# Design review: an antibody Fv against UbiE

The target is the ubiquinone/menaquinone biosynthesis C-methyltransferase UbiE from Actinomycetes: MQADAGALPFADGSFDLACSAYGALPFVADPVQVLREVRRVLRPGGRFVFSVTHPIRWAFPDEPGPEGLSVAASYFDRTPYVEQDEQGRAVYVEHHRTLGDRVRDVVAAGLRLVDLVEPEWPAWNSQEWGGWSPLRGNLIPGTAIFVCVRDQ

The starting Fv is: VH: QVQLVQSGAEVKKPGASVKVSCKASGYDFTKHFIHWVRQAPGQGLEWMGYIFPYNGFTKYHQNFKDRVTMTRDTSISTAYMELSRLRSDDTAVYYCARMPRRPPLGPFFFYWGQGTTVTVSS VL: DIVMSQSPSSLSASVGDRVTITCKSSQSLLYIMFGKNGLAWYQQKPGKSPKLLIYWASTRASGVPDRFSGSGSGTDFTLTISSLQPEDFATYYCQQGMGTITFGQGTKLEIK

Here is the predicted structure of the unmutated complex.
């Protein structure tokens, strides 16, 4: 079933738990609407747990080596990141939200934030992939996990 | 709209140097690494290194480390690759290429310059 | 450096044929944390720069026809063209991006 994240194909109060791992939120212009739809489909007392690439990474180049630890962009620049094809068509759009923006979005959607988890780099992972590396992962967080509850 | 436009073909003698330019447009030049890749006639692609235009940081492949210099001029959104002590086996097409800067798109070349043919002959 | 080996080095085929090209890496390209393979495929026509076809082993780049598909994981990867068209006669390269950058030697696809 295909659906817009801003209009989920489920009845009100259908679930006790919803999860999203690196899902739609960075890629929509209106994340509050997505969160309101998630709230709508949760029962009172229901939980929503979601993860995103940690907002702090916006300020750094996506480089696994030491240059990836040098600030090279403003954390506060909310201009969307756009990649285009050869014809100038947008093929990737990513919207930056600061950590504070994400918290305000959760509150604006009528959810209560109960925890924000920033996992540390696991000692067993020696791989480099894009900007993900032991060097960077041990010094700056890569993931932010939001734990939210629908109260009413 | 993203374009990488390279300087024209060059003919050089062994022992000389060549400097190829790559002018970027349609994006913030300082935000993306510029890579250089060459291709000898009838051969495959060989990664040479990159420059980060924000601060001029460079990384070179070991095969080129002692002969290549990559620079940039941010005022004209242009990257440069200079190869010194040229040999006949440096005859190749030299490309600049750009990766995206966000992890979901990966370390892959979405944009390439048109290439610059460098011929090294006595 | 991770060595990328392509086969065959050249291939003759007719319009409408199904074509497969393989790429093997000397080390796994699977990134364990995200379950993605750091592998791309490029098409290069004579006198032109390379064009990205497939990234993350199986994701088609924008504007690339549905007849192109990528598969495989770890060390073994395949590019498939399901019904060859006249414009598909070109050289194809794989590329790994696990920290460093290396390309396969290329596969030249010629009209039979």
């Amino acid at each position: 079933m295909q659906a817009d994240a801003g209009a989920l194909p489920f009845a009100d109060g259908s679930f006790d738990l919803a999860c999203s791992a690196y899902g739609a939120l960075p890629f929509v212009a209106d994340p509050v609407q997505v969160l309101r739809e998630v709230r709508r489909v949760l029962r009172p007392g229901g939980r929503f747990v979601f993860s995103v690439t940690h907002p702090i990474r916006w300020a750094f180049p996506d480089e696994p080596g030491p240059e990836g630890l040098s600030v090279a962009a403003s954390y506060f620049d909310r201009t969307p990141y756009v990649e285009q094809d050869e014809q100038g068509r947008a093929v990737y759009v990513e919207h930056h939200r600061t950590l504070g923006d994400r918290v305000r979005d959760v509150v604006a959607a009528g959810l209560r934030l109960v925890d924000l988890v920033e996992p540390e780099w696991p000692a067993w992972n020696s791989q480099e992939w894009g900007g993900w590396s032991p060097l960077r992962g041990n010094l700056i967080p890569g993931t932010a996990i939001f734990v939210c509850v629908r109260d009413q | 709209q993203v374009q990488l436009v390279q300087s024209g073909a060059e003919v050089k003698k062994p022992g000389a140097s060549v400097k190829v330019s790559c002018k970027a447009s349609g994006y913030d030049f300082t935000k993306h690494f510029i890579h250089w890749v060459r291709q000898a006639p009838g051969q495959g692609l060989e990664w040479m290194g990159y420059i980060f235009p924000y601060n001029g940081f460079t990384k070179y492949h070991q095969n080129f480390k002692d002969r290549v210099t990559m620079t940039r001029d941010t005022s004209i959104s242009t990257a440069y690759m200079e190869l010194s002590r040229l040999r006949s086996d440096d005859t190749a097409v030299y490309y600049c290429a750009r990766m995206p800067r966000r992890p979901p798109l990966g370390p892959f070349f979405f944009y390439w310059g048109q290439g610059t043919t460098v011929t090294v002959s006595s | 450096d991770i060595v990328m080996s392509q086969s065959p080095s050249s291939l003759s085929a007719s319009v409408g044929d199904r074509v497969t090209i393989t790429c093997k890496s000397s080390q796994s390209l699977l990134y364990i944390m995200f379950g993605k393979n750091g592998l791309a495929w490029y098409q290069q026509k004579p006198g032109k720069s390379p064009k990205l076809l497939i990234y993350w082993a199986s994701t088609r780049a924008s504007g690339v026809p549905d007849r192109f598909s990528g598969s495989g994981s770890g060390t073994d990867f395949t590019l498939t063209i399901s019904s060859l068209q006249p414009e598909d006669f070109a050289t194809y390269y794989c590329q790994q991006g696990m920290g460093t950058i290396t390309f396969g030697q290329g596969t030249k696809l010629e009209i039979k």

Numbering runs sequentially along each chain and follows no antibody scheme. Nothing here has been assayed; all structures and binding effects are computed predictions.

In the starting complex, heavy-chain CDR-H3 lies against target strand residues Y81, E83, Y92 and E94, while CDR-H1 and CDR-H2 cover the target loops around P61 and A72. Light-chain CDR-L1 meets a tryptophan-rich target loop running from W121 to W132. Each candidate is built on the baseline, meaning the best design so far.

## 1. Heavy-chain L105M

L105 in CDR-H3 rests against target E83 and Y92. The modelled interaction of the L105M variant keeps about the strength of the baseline, which stays unchanged. Methionine touches the same two residues, suggesting that either flexible hydrophobic side chain can serve, although heavy-chain R101 loses its hydrogen bond to the target W58 backbone.

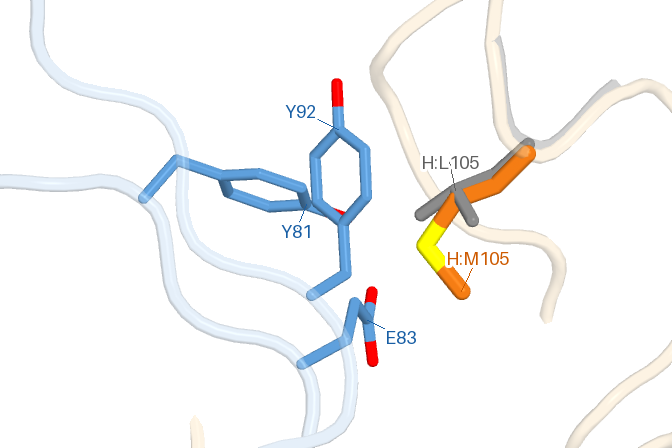
Heavy-chain L105M, with the old side chain in gray, the new one in orange, and target Y81, E83 and Y92 in blue. Only one of the repeated predictions is pictured each time, with dashes for its possible hydrogen bonds; only those that persist from model to model count as bonds in the text.

## 2. Heavy-chain F52E

F52 in CDR-H2 lies against target P61 and A72. Swap in F52E and the Fv ends up a far weaker predicted binder, so F52 stays. Glutamate finds no lasting partner, and contacts rearrange in CDR-H1 and CDR-H3. The likely problem is that a charged group replaces the ring covering a nonpolar patch, in an already acidic region of the target.

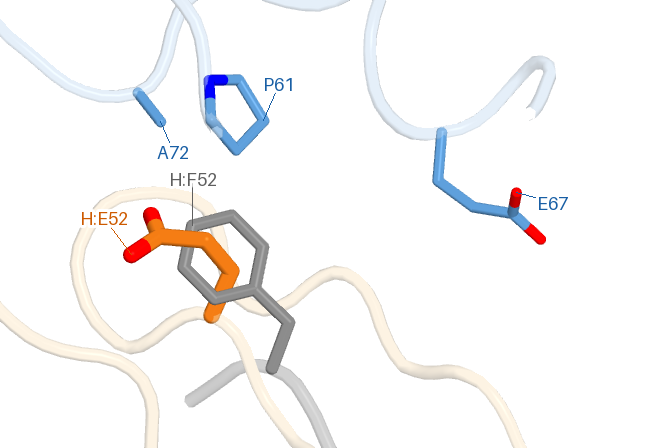
Heavy-chain F52E with target P61, E67 and A72.

## 3. Heavy-chain R98Y

R98, at the base of CDR-H3, forms a salt bridge with target E83. I'd call R98Y a loser for predicted binding, and it is dropped. Tyrosine makes no stable target contact, and the Fv shifts, with CDR-H1 trading target A73, Y81 and P61 for other partners. The charge pair probably helps fix the Fv's orientation.

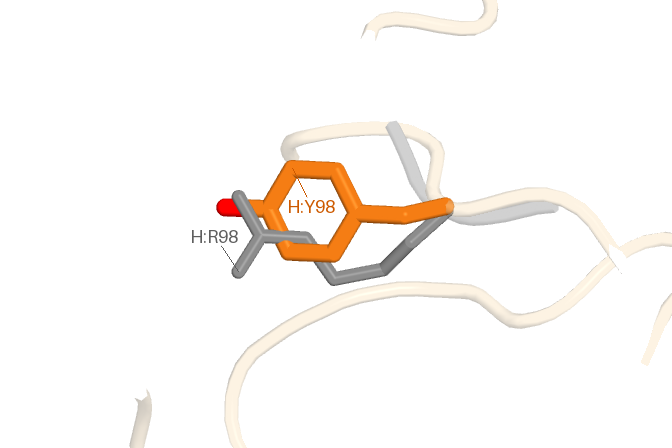
Heavy-chain R98Y, with the old binder laid onto the new pose.

## 4. Heavy-chain P104Y/light-chain G38L

P104 in CDR-H3 touches only target Y92, and G38 in CDR-L1 has no consistent contact. In terms of predicted binding, P104Y/G38L is an improvement over the baseline, and both substitutions carry forward.

The tyrosine reaches target Y22, F27, T53, Y92 and E94, hydrogen bonding to both the side chain and backbone of T53. The leucine meets target W129, as does heavy-chain P107, and light-chain G99 gains a backbone hydrogen bond with target E128. Both larger side chains appear to fill unused space, but their contributions cannot be separated.

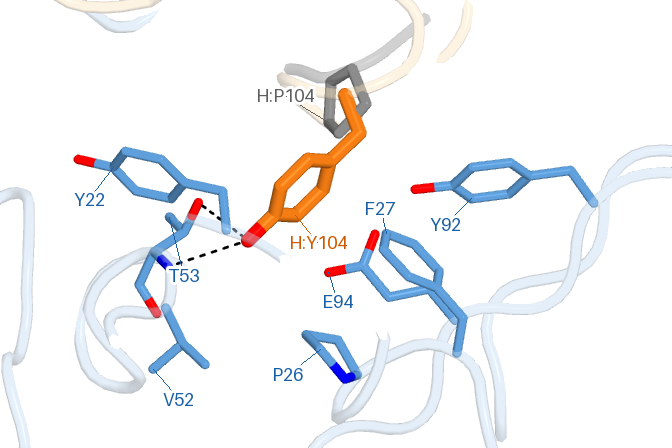
Heavy-chain P104Y with target Y22, F27, T53, Y92 and E94.

## 5. Heavy-chain Y54H/light-chain L38F

Y54 in CDR-H2 contacts target A72, while L38 sits against target W129. For the Y54H/L38F variant, the predicted affinity declines, and neither substitution is kept. Both new residues retain those partners, but light-chain I32 loses its contact with target W124 and its backbone hydrogen bond to target Q127. The bulkier phenylalanine may displace CDR-L1, though the histidine could also be responsible.

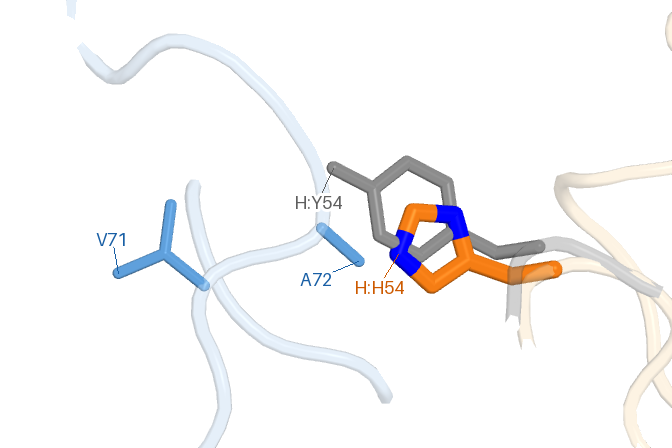
Heavy-chain Y54H with target V71 and A72.

## 6. Heavy-chain R101H

R101 in CDR-H3 leans on target Y81 and hydrogen bonds to it through its own backbone. The interaction made by the R101H variant is predicted to stay near baseline strength, so R101 remains. Histidine preserves both contacts and adds target P61 and D62, including a hydrogen bond to the D62 backbone. The contacts do not explain why these additions bring no gain.

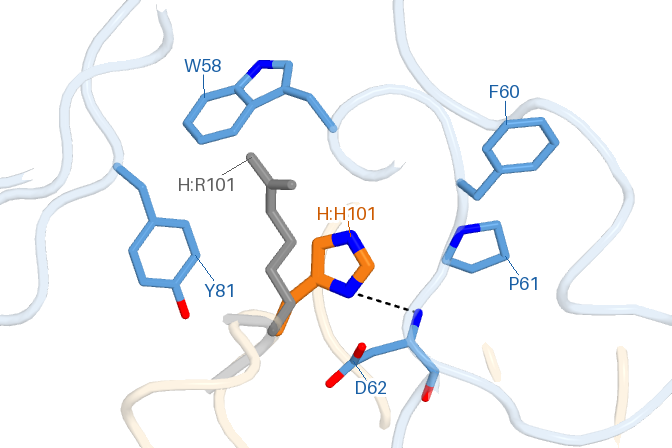
Heavy-chain R101H with target W58, F60, P61, D62 and Y81.

## 7. Heavy-chain P103E

In the baseline, P103 of CDR-H3 touches only target W132. Swap in P103E and the Fv is predicted to bind more strongly, making this the new baseline. Glutamate forms a salt bridge with target R57, hydrogen bonds to target T53 and lies along target W129 and W132. These interactions presumably outweigh repulsion from nearby target D62.

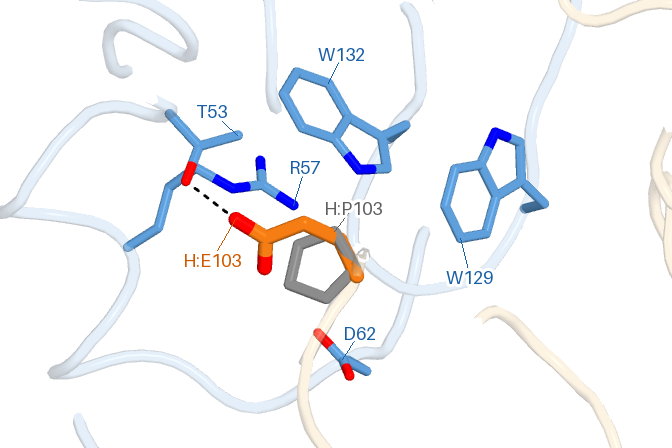
Heavy-chain P103E with target T53, R57, D62, W129 and W132.

## 8. Heavy-chain F52V/Y104R

F52 covers target P61 and A72, while Y104 sits among target F27, Y92 and E94 and hydrogen bonds to target T53. I'd call F52V/Y104R a predicted loser against the baseline, and both aromatics stay.

Valine no longer holds the patch. Arginine contacts target Y22, F27 and Y92 and bonds to the Y22 backbone, but gives up T53. Either loss could account for the decline; a cost at heavy-chain position 52 would agree with F52E.

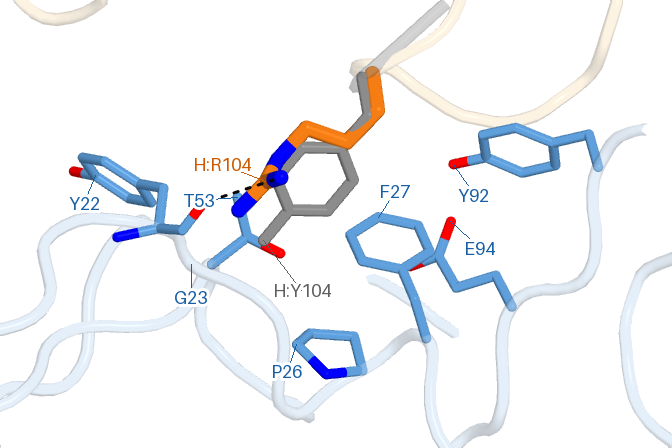
Heavy-chain Y104R with target Y22, F27, T53, Y92 and E94.

## 9. Heavy-chain E103L

E103 pairs with target R57, bonds to target T53 and touches target W129 and W132. In terms of computed binding, E103L is a step backward, so glutamate is retained. Leucine keeps both tryptophans and adds target Y22, but cannot make the polar interactions. Neighbouring heavy-chain Y104 also loses contacts with target T53 and E94. Since glutamate outperforms both proline and leucine, this position seems to reward polar pairing beyond simple packing.

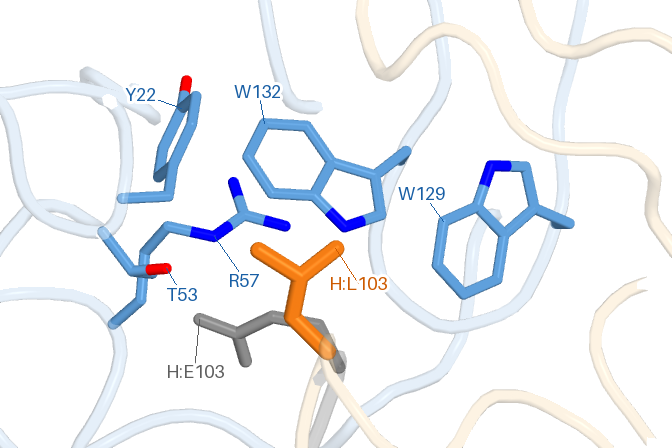
Heavy-chain E103L with target Y22, T53, R57, W129 and W132.

## 10. Heavy-chain R102S

R102 in CDR-H3 lies against target W58 and Y81 and forms a salt bridge with target E94. For the R102S variant, the predicted affinity improves, and serine joins the baseline.

Serine keeps target Y81 and hydrogen bonds to target Y92 and E94. Heavy-chain R101 now rests on target W58 and regains its bond to that backbone, while heavy-chain Y104 lets go of target Y92. A small hydroxyl side chain may let the loop settle well enough to repay the lost salt bridge.

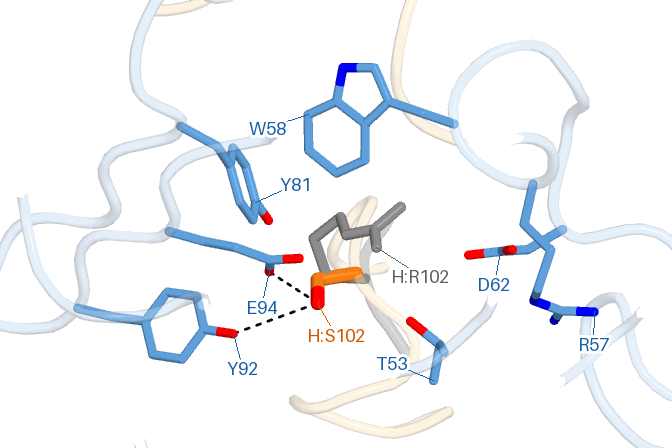
Heavy-chain R102S with target W58, Y81, Y92 and E94.

## 11. Light-chain Y31L

Y31 in CDR-L1 touches target Q127, W129 and W132. The Y31L variant's modelled interaction is about as strong as the baseline's, and the substitution is not adopted. Leucine keeps only W129, which suggests that the ring's other contacts add little net benefit.

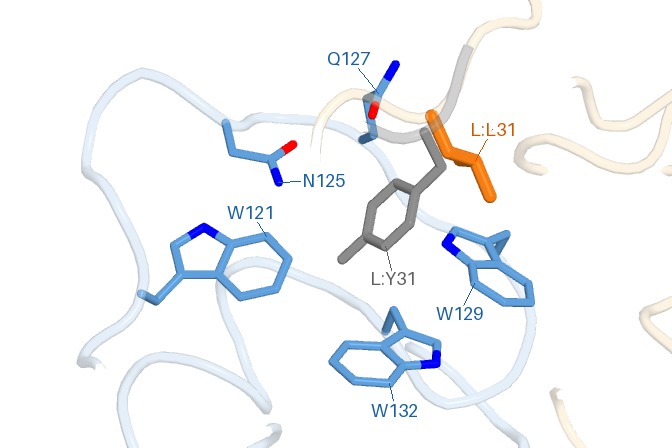
Light-chain Y31L with target W121, N125, Q127, W129 and W132.

## 12. Heavy-chain Y111W

Y111, at the end of CDR-H3, hydrogen bonds to target E83 and the backbone of target Q84. Swap in Y111W and the Fv is expected to bind much like the baseline, which keeps its tyrosine. Tryptophan gives up both bonds and rests on target loop residues D85 and E86, apparently an even trade.

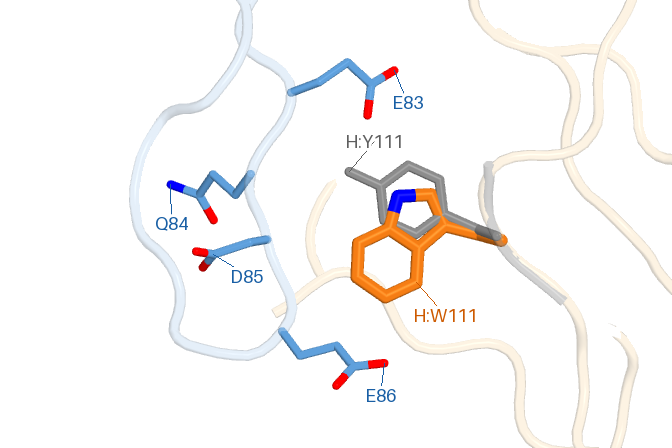
Heavy-chain Y111W with target E83, Q84, D85 and E86.

## 13. Light-chain G99A

G99 in CDR-L3 shares a backbone-to-backbone hydrogen bond with target E128. I'd call G99A neutral for predicted binding, so glycine stays. Alanine preserves the bond and adds contact with E128, but one methyl group probably buries too little surface to matter.

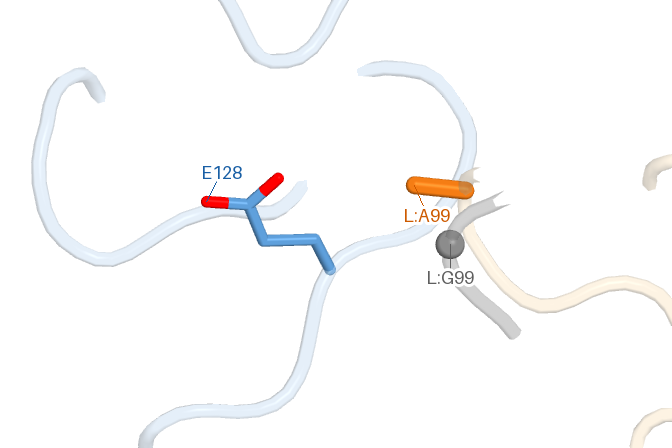
Light-chain G99A with target E128.

## 14. Light-chain Y31V

The baseline still has Y31 against target Q127, W129 and W132. For the Y31V variant, the computed affinity holds roughly steady, and the baseline stands. Like leucine, valine touches only W129, so a modest hydrophobic contact appears sufficient here.

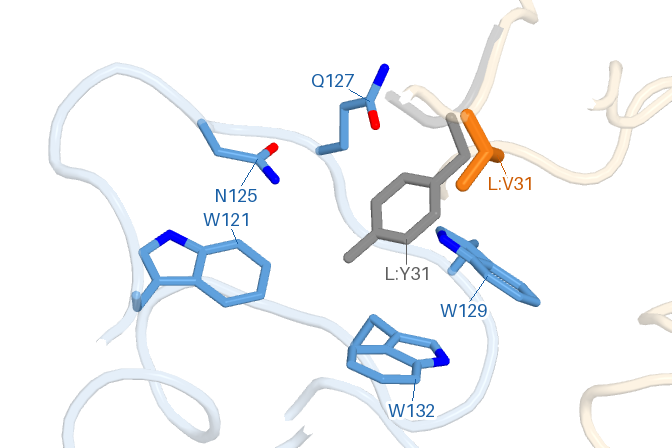
Light-chain Y31V with target W121, N125, Q127, W129 and W132.

## The resulting design and what the target favors

Candidate 10 is the best overall, with far better predicted binding than the start and a confidently modelled interface. It carries heavy-chain R102S/P103E/P104Y and light-chain G38L.

Its sequence is: VH: QVQLVQSGAEVKKPGASVKVSCKASGYDFTKHFIHWVRQAPGQGLEWMGYIFPYNGFTKYHQNFKDRVTMTRDTSISTAYMELSRLRSDDTAVYYCARMPRSEYLGPFFFYWGQGTTVTVSS VL: DIVMSQSPSSLSASVGDRVTITCKSSQSLLYIMFGKNLLAWYQQKPGKSPKLLIYWASTRASGVPDRFSGSGSGTDFTLTISSLQPEDFATYYCQQGMGTITFGQGTKLEIK

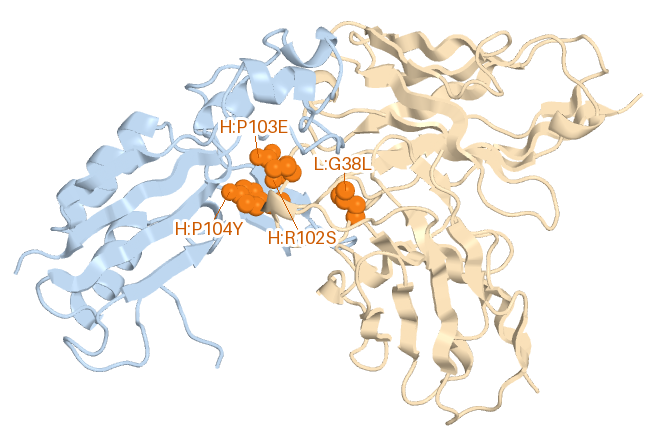
The final complex, with the target in pale blue, the binder in pale orange and side chains that differ from the start as orange spheres.

The predictions favor an interface centred on heavy-chain CDR-H3: a small polar residue at 102 for target Y92 and E94, an acid at 103 for target R57 and T53, and tyrosine at 104 to sit among aromatics while bonding to target T53. They also favor light-chain L38 against target W129, although its benefit and that of heavy-chain Y104 are seen only together. Heavy-chain F52 should keep its ring over target P61 and A72, and heavy-chain R98 its positive charge beside target E83.

Heavy-chain positions 101, 105 and 111 and light-chain positions 31 and 99 tolerate the substitutions tried, without predicted gain. On the heavy chain, the predictions argue against an acid at 52, tyrosine at 98 and a nonpolar residue at 103. They also disfavor heavy-chain F52V/Y104R and heavy-chain Y54H/light-chain L38F, each judged only as a pair.